The surface covered by the binder ran from a lysine-rich stretch of the target, across a helix presenting alanines and tyrosines, to a neighbouring patch of mostly nonpolar side chains. The target was a bacterial Primase C-terminal 2 domain-containing protein, possibly just one domain of it.

Target sequence: MGKYGEVAVKAARYINECGDPRSAWEKASCEVFERGSSSQKKGCPKNAFLGLYGGKGKNATYAQAALAYLKANPNQNITADELWAIIMAGVHKAHNHQMDVVLSLYKEGLI

The starting design was an 88-residue helical minibinder: GDDDDDDDEEFSDDETAAMLAFIQMRILELQMAEIDPEGRSSEESRKRYERLMAEYGELMAKILSSKLFKEGMSFEELEAKFEKRLSN

This is the structural model for those sequences.
């Protein structure tokens, strides 16, 4: 499990005590990364996470599409990069940990 | 974007649903293209192709019911819009 997958799993488990997904991500990301670092503040994985809990935007849509794909294809042993390539469907765009978030939550049964 | 960490919530609910359906339709197009044309006559391949086609039709219906489409944007214009968003 990569660092952003670890953040996602922690954040999902913090949602109830923090009261909202954004505060939960802040808490979890500050536990895994140094507060204020570029890694802690990285928006792509954060917005993918928020998209699974009601958020909107590009990264939210990628996360939602990925979850839909995983539910429709449940017996796949798939990497984050492979899932990203599927979601992009031929578009050249660098993966920036969005699928680490989705896969880690899915494998933990949290989504 | 690779580093568009400022991904604002500028999408409407209708735009979000349409973009999601568009991505899913592209995935299904690739999956259907991968089905062996010579094996399409086999019962297993035919059944899988039919399931994918049915799913594709449901997603198309979501696009055709979208506010963007009903306001007069052609399907080609919707494709261009969403492809641009994916590329950015």
């Amino acid at each position: 499990m990569g660092k952003y997958g670890e953040v996602a799993v922690k954040a999902a488990r913090y949602i109830n005590e923090c009261g909202d997904p954004r505060s939960a991500w802040e808490k979890a990301s500050c536990e895994v990364f140094e507060r204020g670092s570029s890694s802690q503040k990285k928006g792509c994985p954060k917005n993918a996470f928020l998209g699974l809990y009601g958020g909107k935007g590009k990264n939210a849509t990628y996360a939602q599409a990925a979850l839909a794909y995983l539910k429709a294809n449940p017996n796949q042993n798939i990497t984050a990069d492979e899932l990203w390539a599927i979601i992009m469907a031929g578009v050249h765009k660098a993966h920036n940990h969005q699928m680490d978030v989705v896969l880690s939550l899915y494998k933990e049964g949290l989504i | 974007g690779d580093d568009d960490d400022d991904d604002d919530e500028e999408f409407s609910d209708d735009e979000t649903a349409a973009m999601l359906a568009f991505i899913q339709m592209r995935i299904l197009e690739l999956q259907m293209a991968e089905i062996d044309p010579e094996g399409r006559s086999s019962e297993e391949s035919r059944k899988r192709y039919e399931r994918l086609m049915a799913e594709y039709g449901e997603l198309m219906a979501k696009i055709l019911s979208s506010k963007l489409f009903k306001e007069g944007m052609s399907f080609e214009e919707l494709e261009a819009k969403f492809e641009k968003r994916l590329s950015n």

The structures and binding effects described here were all inferred by computation, and none was observed experimentally.

In the starting model, the binder's acidic N-terminal loop lay near the target's N47, G57 and K58. The binder's first helix laid M19, L20, I23, I27 and L30 across the target from T61 to A89, and the end of its fourth helix met the target's Y62, V91 and K93. Each variant was made from the best design up to that point, called the current lead, and compared with it.

## Variant 1: D2S

D2S seemed to leave predicted affinity where it was. The aspartate, near the tip of the binder's N-terminal loop, had only grazed the target's A94 and N96, and the small, neutral serine found no lasting partner. The binder's D8 picked up contacts with the target's N47, G57 and N59, with no net benefit. The starting design remained the lead.

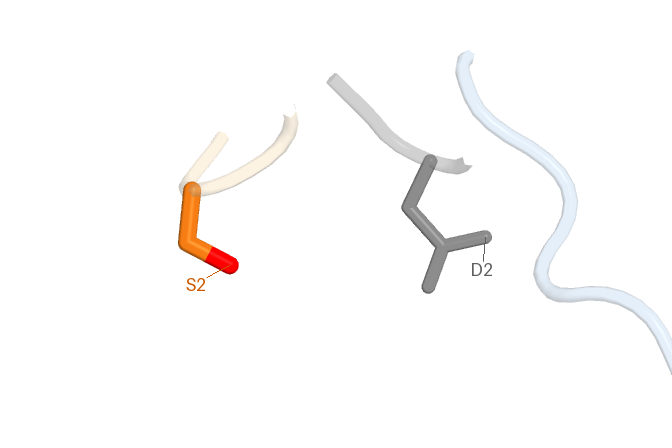
D2S, with the old binder laid onto the new pose and no target residue near enough to draw; close-ups show the old side chain in gray, the new one in orange and target residues in blue. Throughout, dashed lines are the polar contacts of just the one model drawn; the description keeps to bonds found in a majority of the models.

## Variant 2: D2N and D5N

Computed affinity increased following D2N and D5N. Both loop positions stayed at the fringe of the interface, with N2 brushing the target's C44 and N96, and N5 its K41, K42 and G43. Further along the binder, D7 gained a salt bridge to the target's R22, while D8 and the backbone of D6 gained hydrogen bonds to its N47. Trimming the charge of this crowded acidic run may have let it settle better, though neither swap could be credited alone. Both were carried forward.

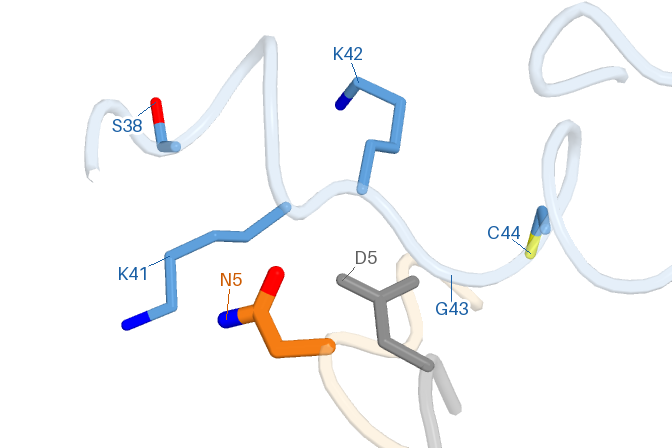
D5N beside the target's S38, K41, K42, G43 and C44.

## Variant 3: I23T

With I23T, the binder likely ranked below the current lead in affinity. The isoleucine, in the first helix, had rested against the target's A65 and I87, whereas threonine reached only A65. The binder's M19 also came away from the target's T61, and L86 traded the target's V91 for T61. A shorter side chain bearing a hydroxyl probably filled this nonpolar site poorly, and the swap was dropped.

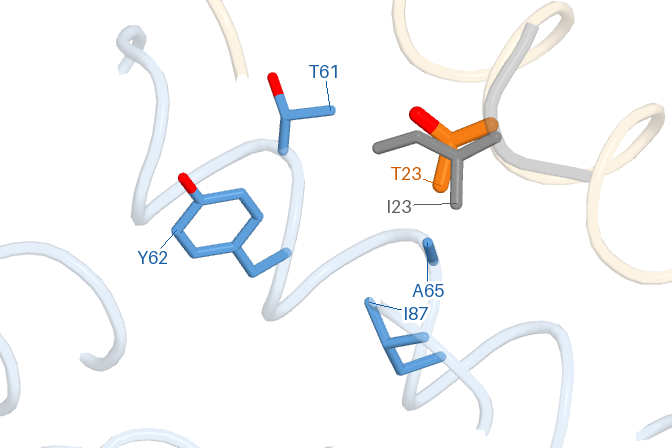
I23T among the target's T61, Y62, A65 and I87.

## Variant 4: D3R

The calculations indicated that D3R was neutral toward complex formation. The loop aspartate had scarcely met the target's C44, and arginine made no persistent contact, which suggested that the position was too exposed for a charge reversal to matter. A new backbone hydrogen bond between the binder's R85 and the target's Y62 brought no evident advantage. The lead was unchanged.

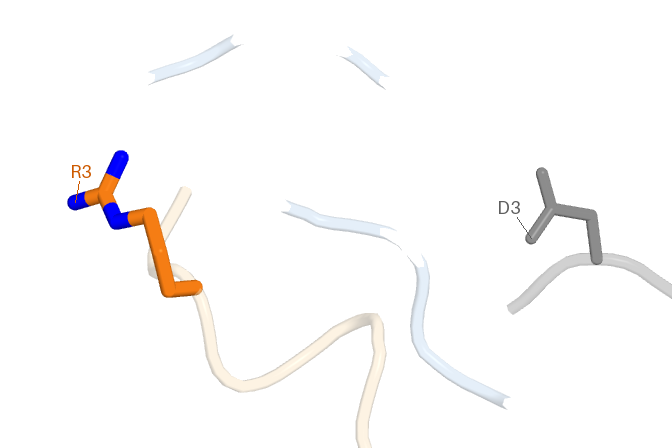
D3R, with the old binder laid onto the new pose and no target residue close enough to appear.

## Variant 5: D4R and S87E

Once the binder acquired D4R and S87E, the complex was expected to be about as stable as before. The loop's D4 had shared a backbone-to-backbone hydrogen bond with the target's G43, which arginine did not keep. At the end of the fourth helix, glutamate skimmed the target's V91 and K93 just as serine had. The binder's Q31 gained a hydrogen bond to the target's N73, but neither swap was adopted.

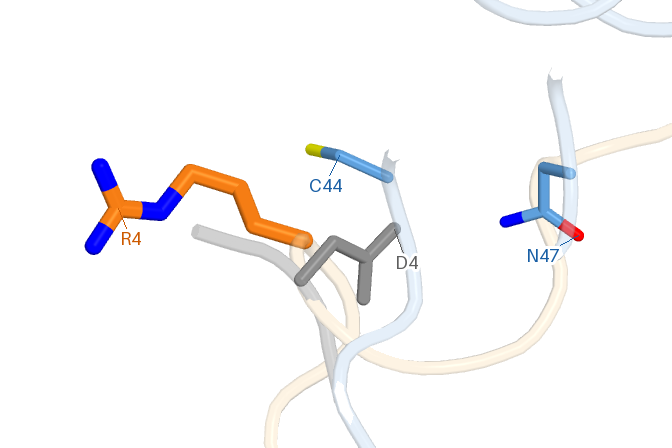
D4R near the target's C44 and N47.

## Variant 6: E10R and L30F

Carrying E10R and L30F, the binder was predicted to attach less firmly. The loop's E10 had lightly touched the target's K56, and arginine held no contact there. In the first helix, phenylalanine kept leucine's contact with the target's A89 and added G90. Meanwhile the binder's D7 lost its salt bridge to R22, and D8 its hydrogen bond to N47. A positive charge near K56 might have unsettled the loop, but this variant could not separate the two swaps. Both were discarded.

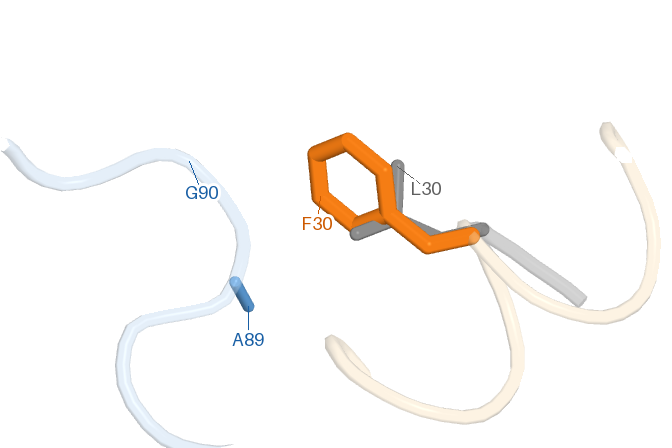
L30F against the target's A89 and G90.

## Variant 7: D4Y

D4Y appeared to leave modelled affinity about the same. As with arginine at this loop position, the backbone hydrogen bond to the target's G43 disappeared, and the aromatic ring found nothing to settle on. That bond evidently contributed little, and the current lead stood.

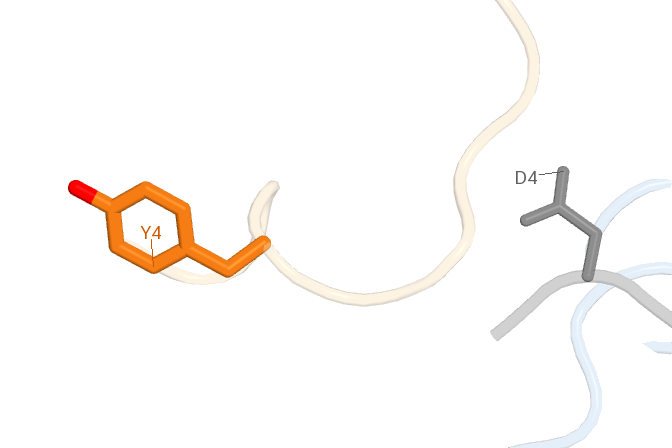
D4Y, with the old binder laid onto the new pose and no target residue within drawing range.

## Variant 8: L86M

Predicted affinity rose with L86M. Leucine, near the end of the fourth helix, had sat against the target's Y62 and V91. Methionine kept both, reached the target's M88 as well, and made a backbone hydrogen bond with Y62. The binder's I23 also closed onto Y62 and its E83 onto V91, although L30 eased away from A89. A longer, flexible, unbranched side chain plausibly fitted further into this nonpolar patch. This variant became the current lead.

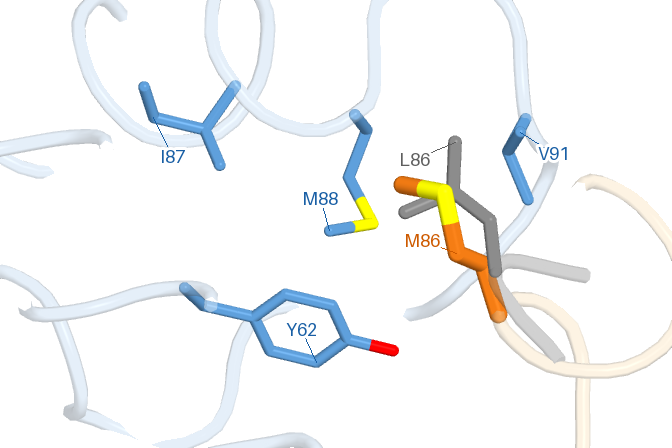
L86M with the target's Y62, I87, M88 and V91.

## Variant 9: M86V

With M86V, the binder likely ranked far below the current lead in affinity. Valine gave up methionine's contacts with the target's Y62, M88 and V91 and merely brushed K58. The binder's F82 moved onto Y62 and M88, and L30 returned to A89, but I23 lost Y62 and I87, and R26 lost its packing against A89. Valine was probably too short to span the patch, so that the surrounding interface rearranged. The ordering of methionine, then leucine, then valine fitted a need for reach, and methionine stayed.

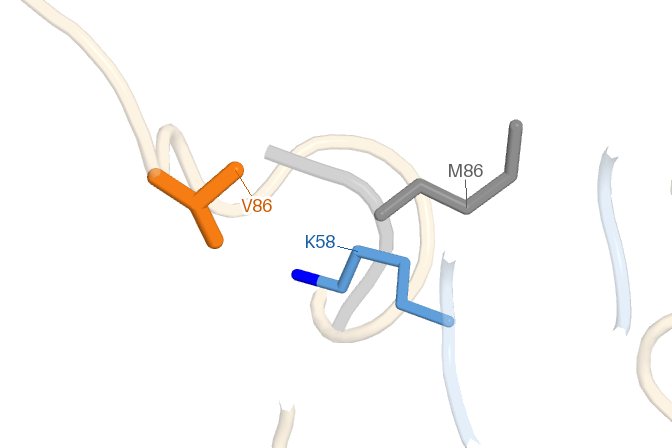
M86V, with the old binder laid onto the new pose and the target's K58 drawn.

## Variant 10: L30K

The calculations indicated that L30K favored complex formation. By now this first-helix leucine only grazed the target's A89, and lysine had no stable partner. The binder's R85 came to lie against the target's K58, while the contact between E83 and V91 and the backbone hydrogen bond between M86 and Y62 were lost. These changes did not clearly explain the gain, though lysine may suit a largely exposed position better than leucine does. L30K joined the lead.

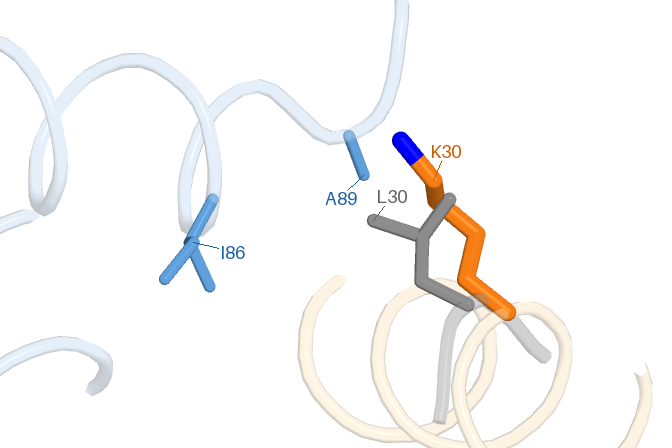
L30K near the target's I86 and A89.

## Variant 11: N88S

With N88S in place, the modelled complex was about as stable as before. The binder's terminal residue made backbone hydrogen bonds with the target's K58 and K93 whether it was asparagine or serine. Such bonds can survive a change of side chain, which probably explained the tie. Asparagine was retained.

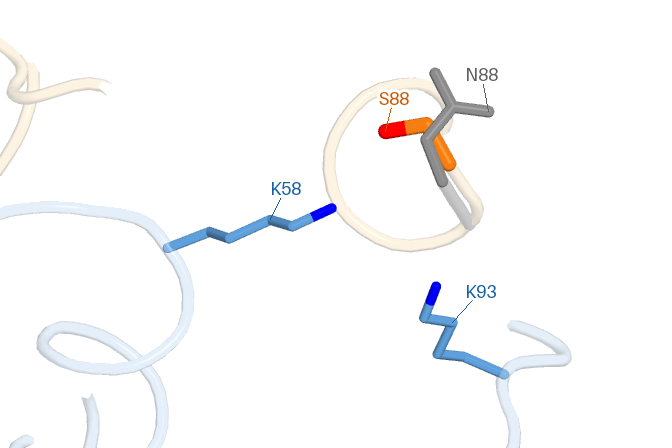
N88S with the target's K58 and K93.

## Variant 12: E10T

Carrying E10T, the binder was expected to hold the target less firmly. In the current lead, the loop's E10 lay against the target's K56, a contact that the shorter, uncharged threonine did not maintain. The binder's D7 also lost its salt bridges to the target's R22 and K46, and D6 its backbone hydrogen bond to N47. E10 thus seemed to help position the acidic loop before it, and it was kept.

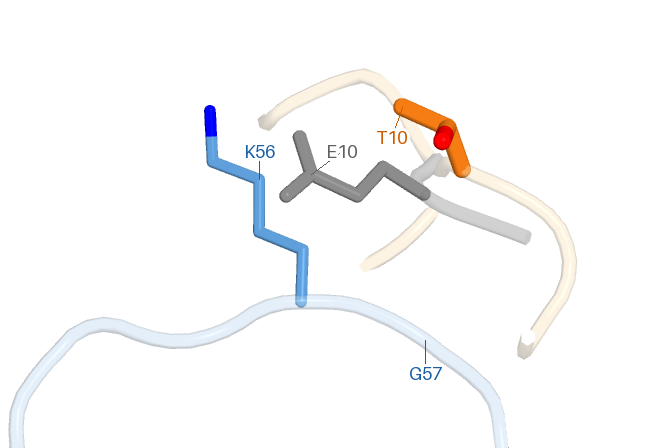
E10T beside the target's K56 and G57.

## Variant 13: E10D

E10D appeared to leave predicted affinity lower. Aspartate preserved the negative charge but was one methylene shorter, and it made no lasting contact with the target's K56. The binder's D6 and D7 lost the same links as with threonine. Charge alone was apparently not enough, and the lead kept its glutamate.

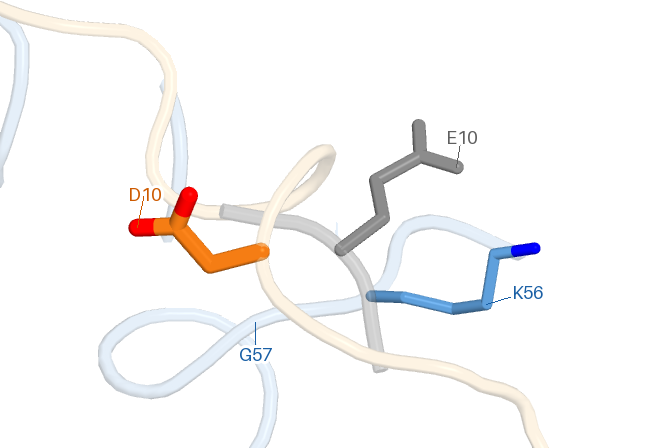
E10D next to the target's K56 and G57.

## Variant 14: F11E

Computed affinity decreased following F11E. The loop phenylalanine had lain over the target's G57 and K58, where a flat ring can cover exposed backbone and the hydrocarbon part of a lysine. Glutamate did not engage either, despite the nearby positive charge. The binder's D4 gained a contact with the target's K42, but D6 again lost its hydrogen bond to N47, and D7 its salt bridges. The ring probably served as another anchor for the loop, and the swap was rejected.

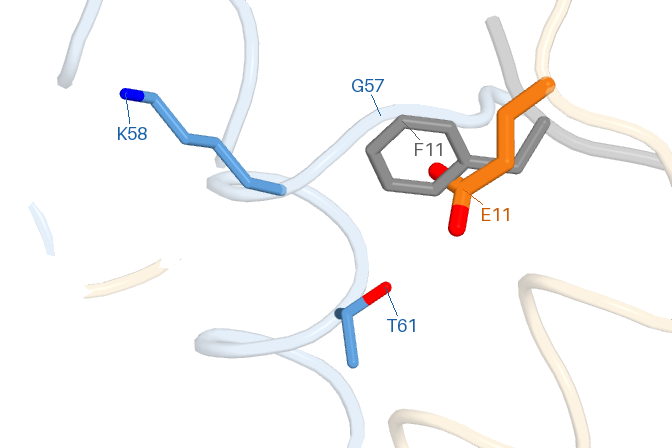
F11E near the target's G57, K58 and T61.

## Variant 15: E10F

With E10F, the binder likely ranked beneath the current lead in affinity. The ring did not take over glutamate's contact with the target's K56, so bulk seemed no substitute. The binder's D7 lost its salt bridge to K46 and D8 let go of N47, which a new backbone hydrogen bond between the binder's R85 and the target's K58 did not offset. The swap was set aside.

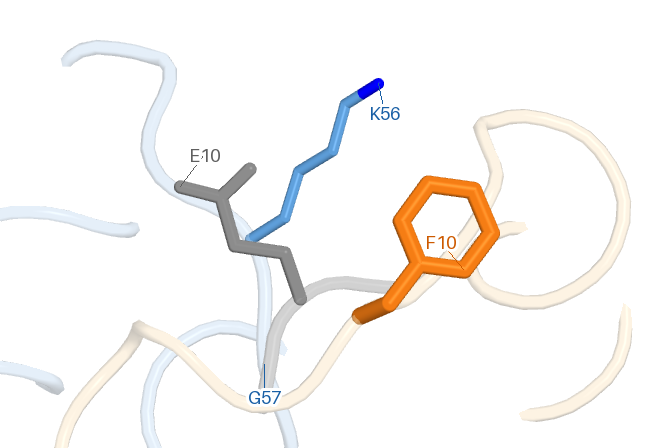
E10F alongside the target's K56 and G57.

## Variant 16: E10N

The calculations indicated that E10N disfavored complex formation. Asparagine, short and neutral, lost touch with the target's K56, and the binder's D6 and D7 lost the same links as with threonine and aspartate. Every replacement tried here, including the earlier arginine, was consistent with the loop needing glutamate's length and negative charge together. E10 remained.

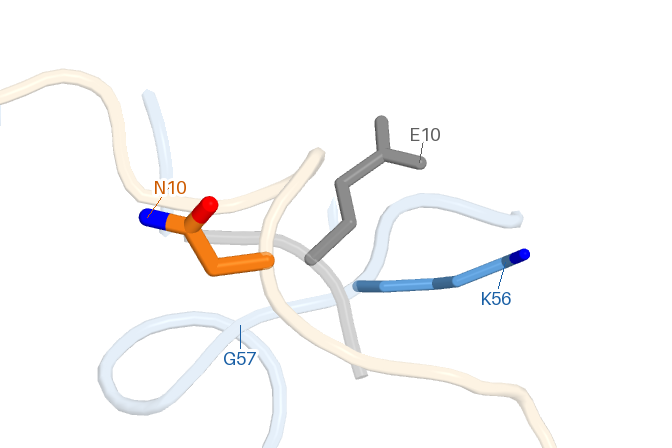
E10N close to the target's K56 and G57.

## Variant 17: D6E

After D6E, the complex was predicted to be about as stable as before. The loop aspartate had made a salt bridge with the target's K46 and backbone hydrogen bonds with K46 and N47. The longer glutamate kept only the bond to N47. The contacts did not explain why this cost so little, though the retained charge may still have suited the basic surroundings. The lead was unchanged.

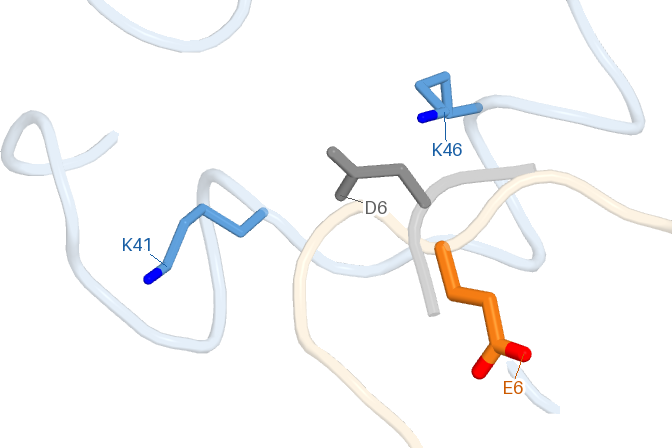
D6E with the target's K41 and K46.

## What the target wanted from a binder

The best design overall came from variant 10 and carried D2N, D5N, L86M and L30K. It was predicted to bind far better than the start, with a confidently modelled interface.

Final sequence: GNDDNDDDEEFSDDETAAMLAFIQMRILEKQMAEIDPEGRSSEESRKRYERLMAEYGELMAKILSSKLFKEGMSFEELEAKFEKRMSN

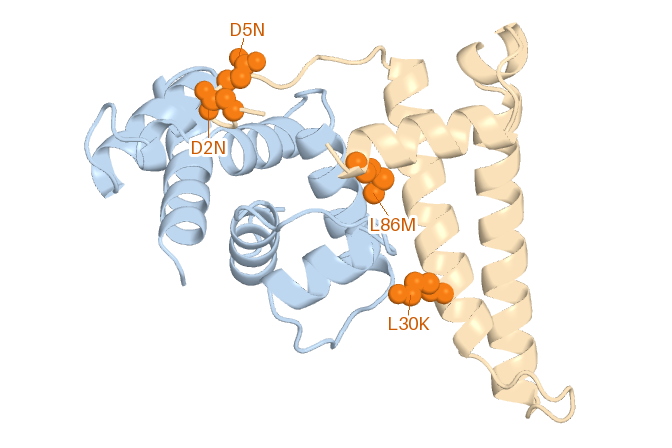
The whole final complex, with the target in pale blue, the binder in pale orange and the side chains that differ from the start as orange spheres.

The predictions favored a nonpolar core built on the binder's I23, against the target's Y62, A65 and I87, and a long, flexible M86, against its Y62, M88 and V91. The binder's M19, L20 and I27 extended this core, while R26 and Q31 hydrogen-bonded to the target's A89 backbone and N73, though none of these was varied. At the exposed edge, lysine was preferred to leucine at binder position 30.

On the target's basic side, the predictions favored glutamate at binder position 10 against K56 and an aromatic ring at 11 over G57 and K58. Together these appeared to hold the binder's acidic residues 6 to 8 against R22, K46, N47 and N59. Asparagines at binder positions 2 and 5 helped as a pair, while positions 3, 4, 6, 87 and 88 tolerated the swaps tried. The changes to avoid, by these predictions, were a small polar residue at 23, replacing E10, trading the ring of F11 for a charge and, above all, a short branched side chain at 86.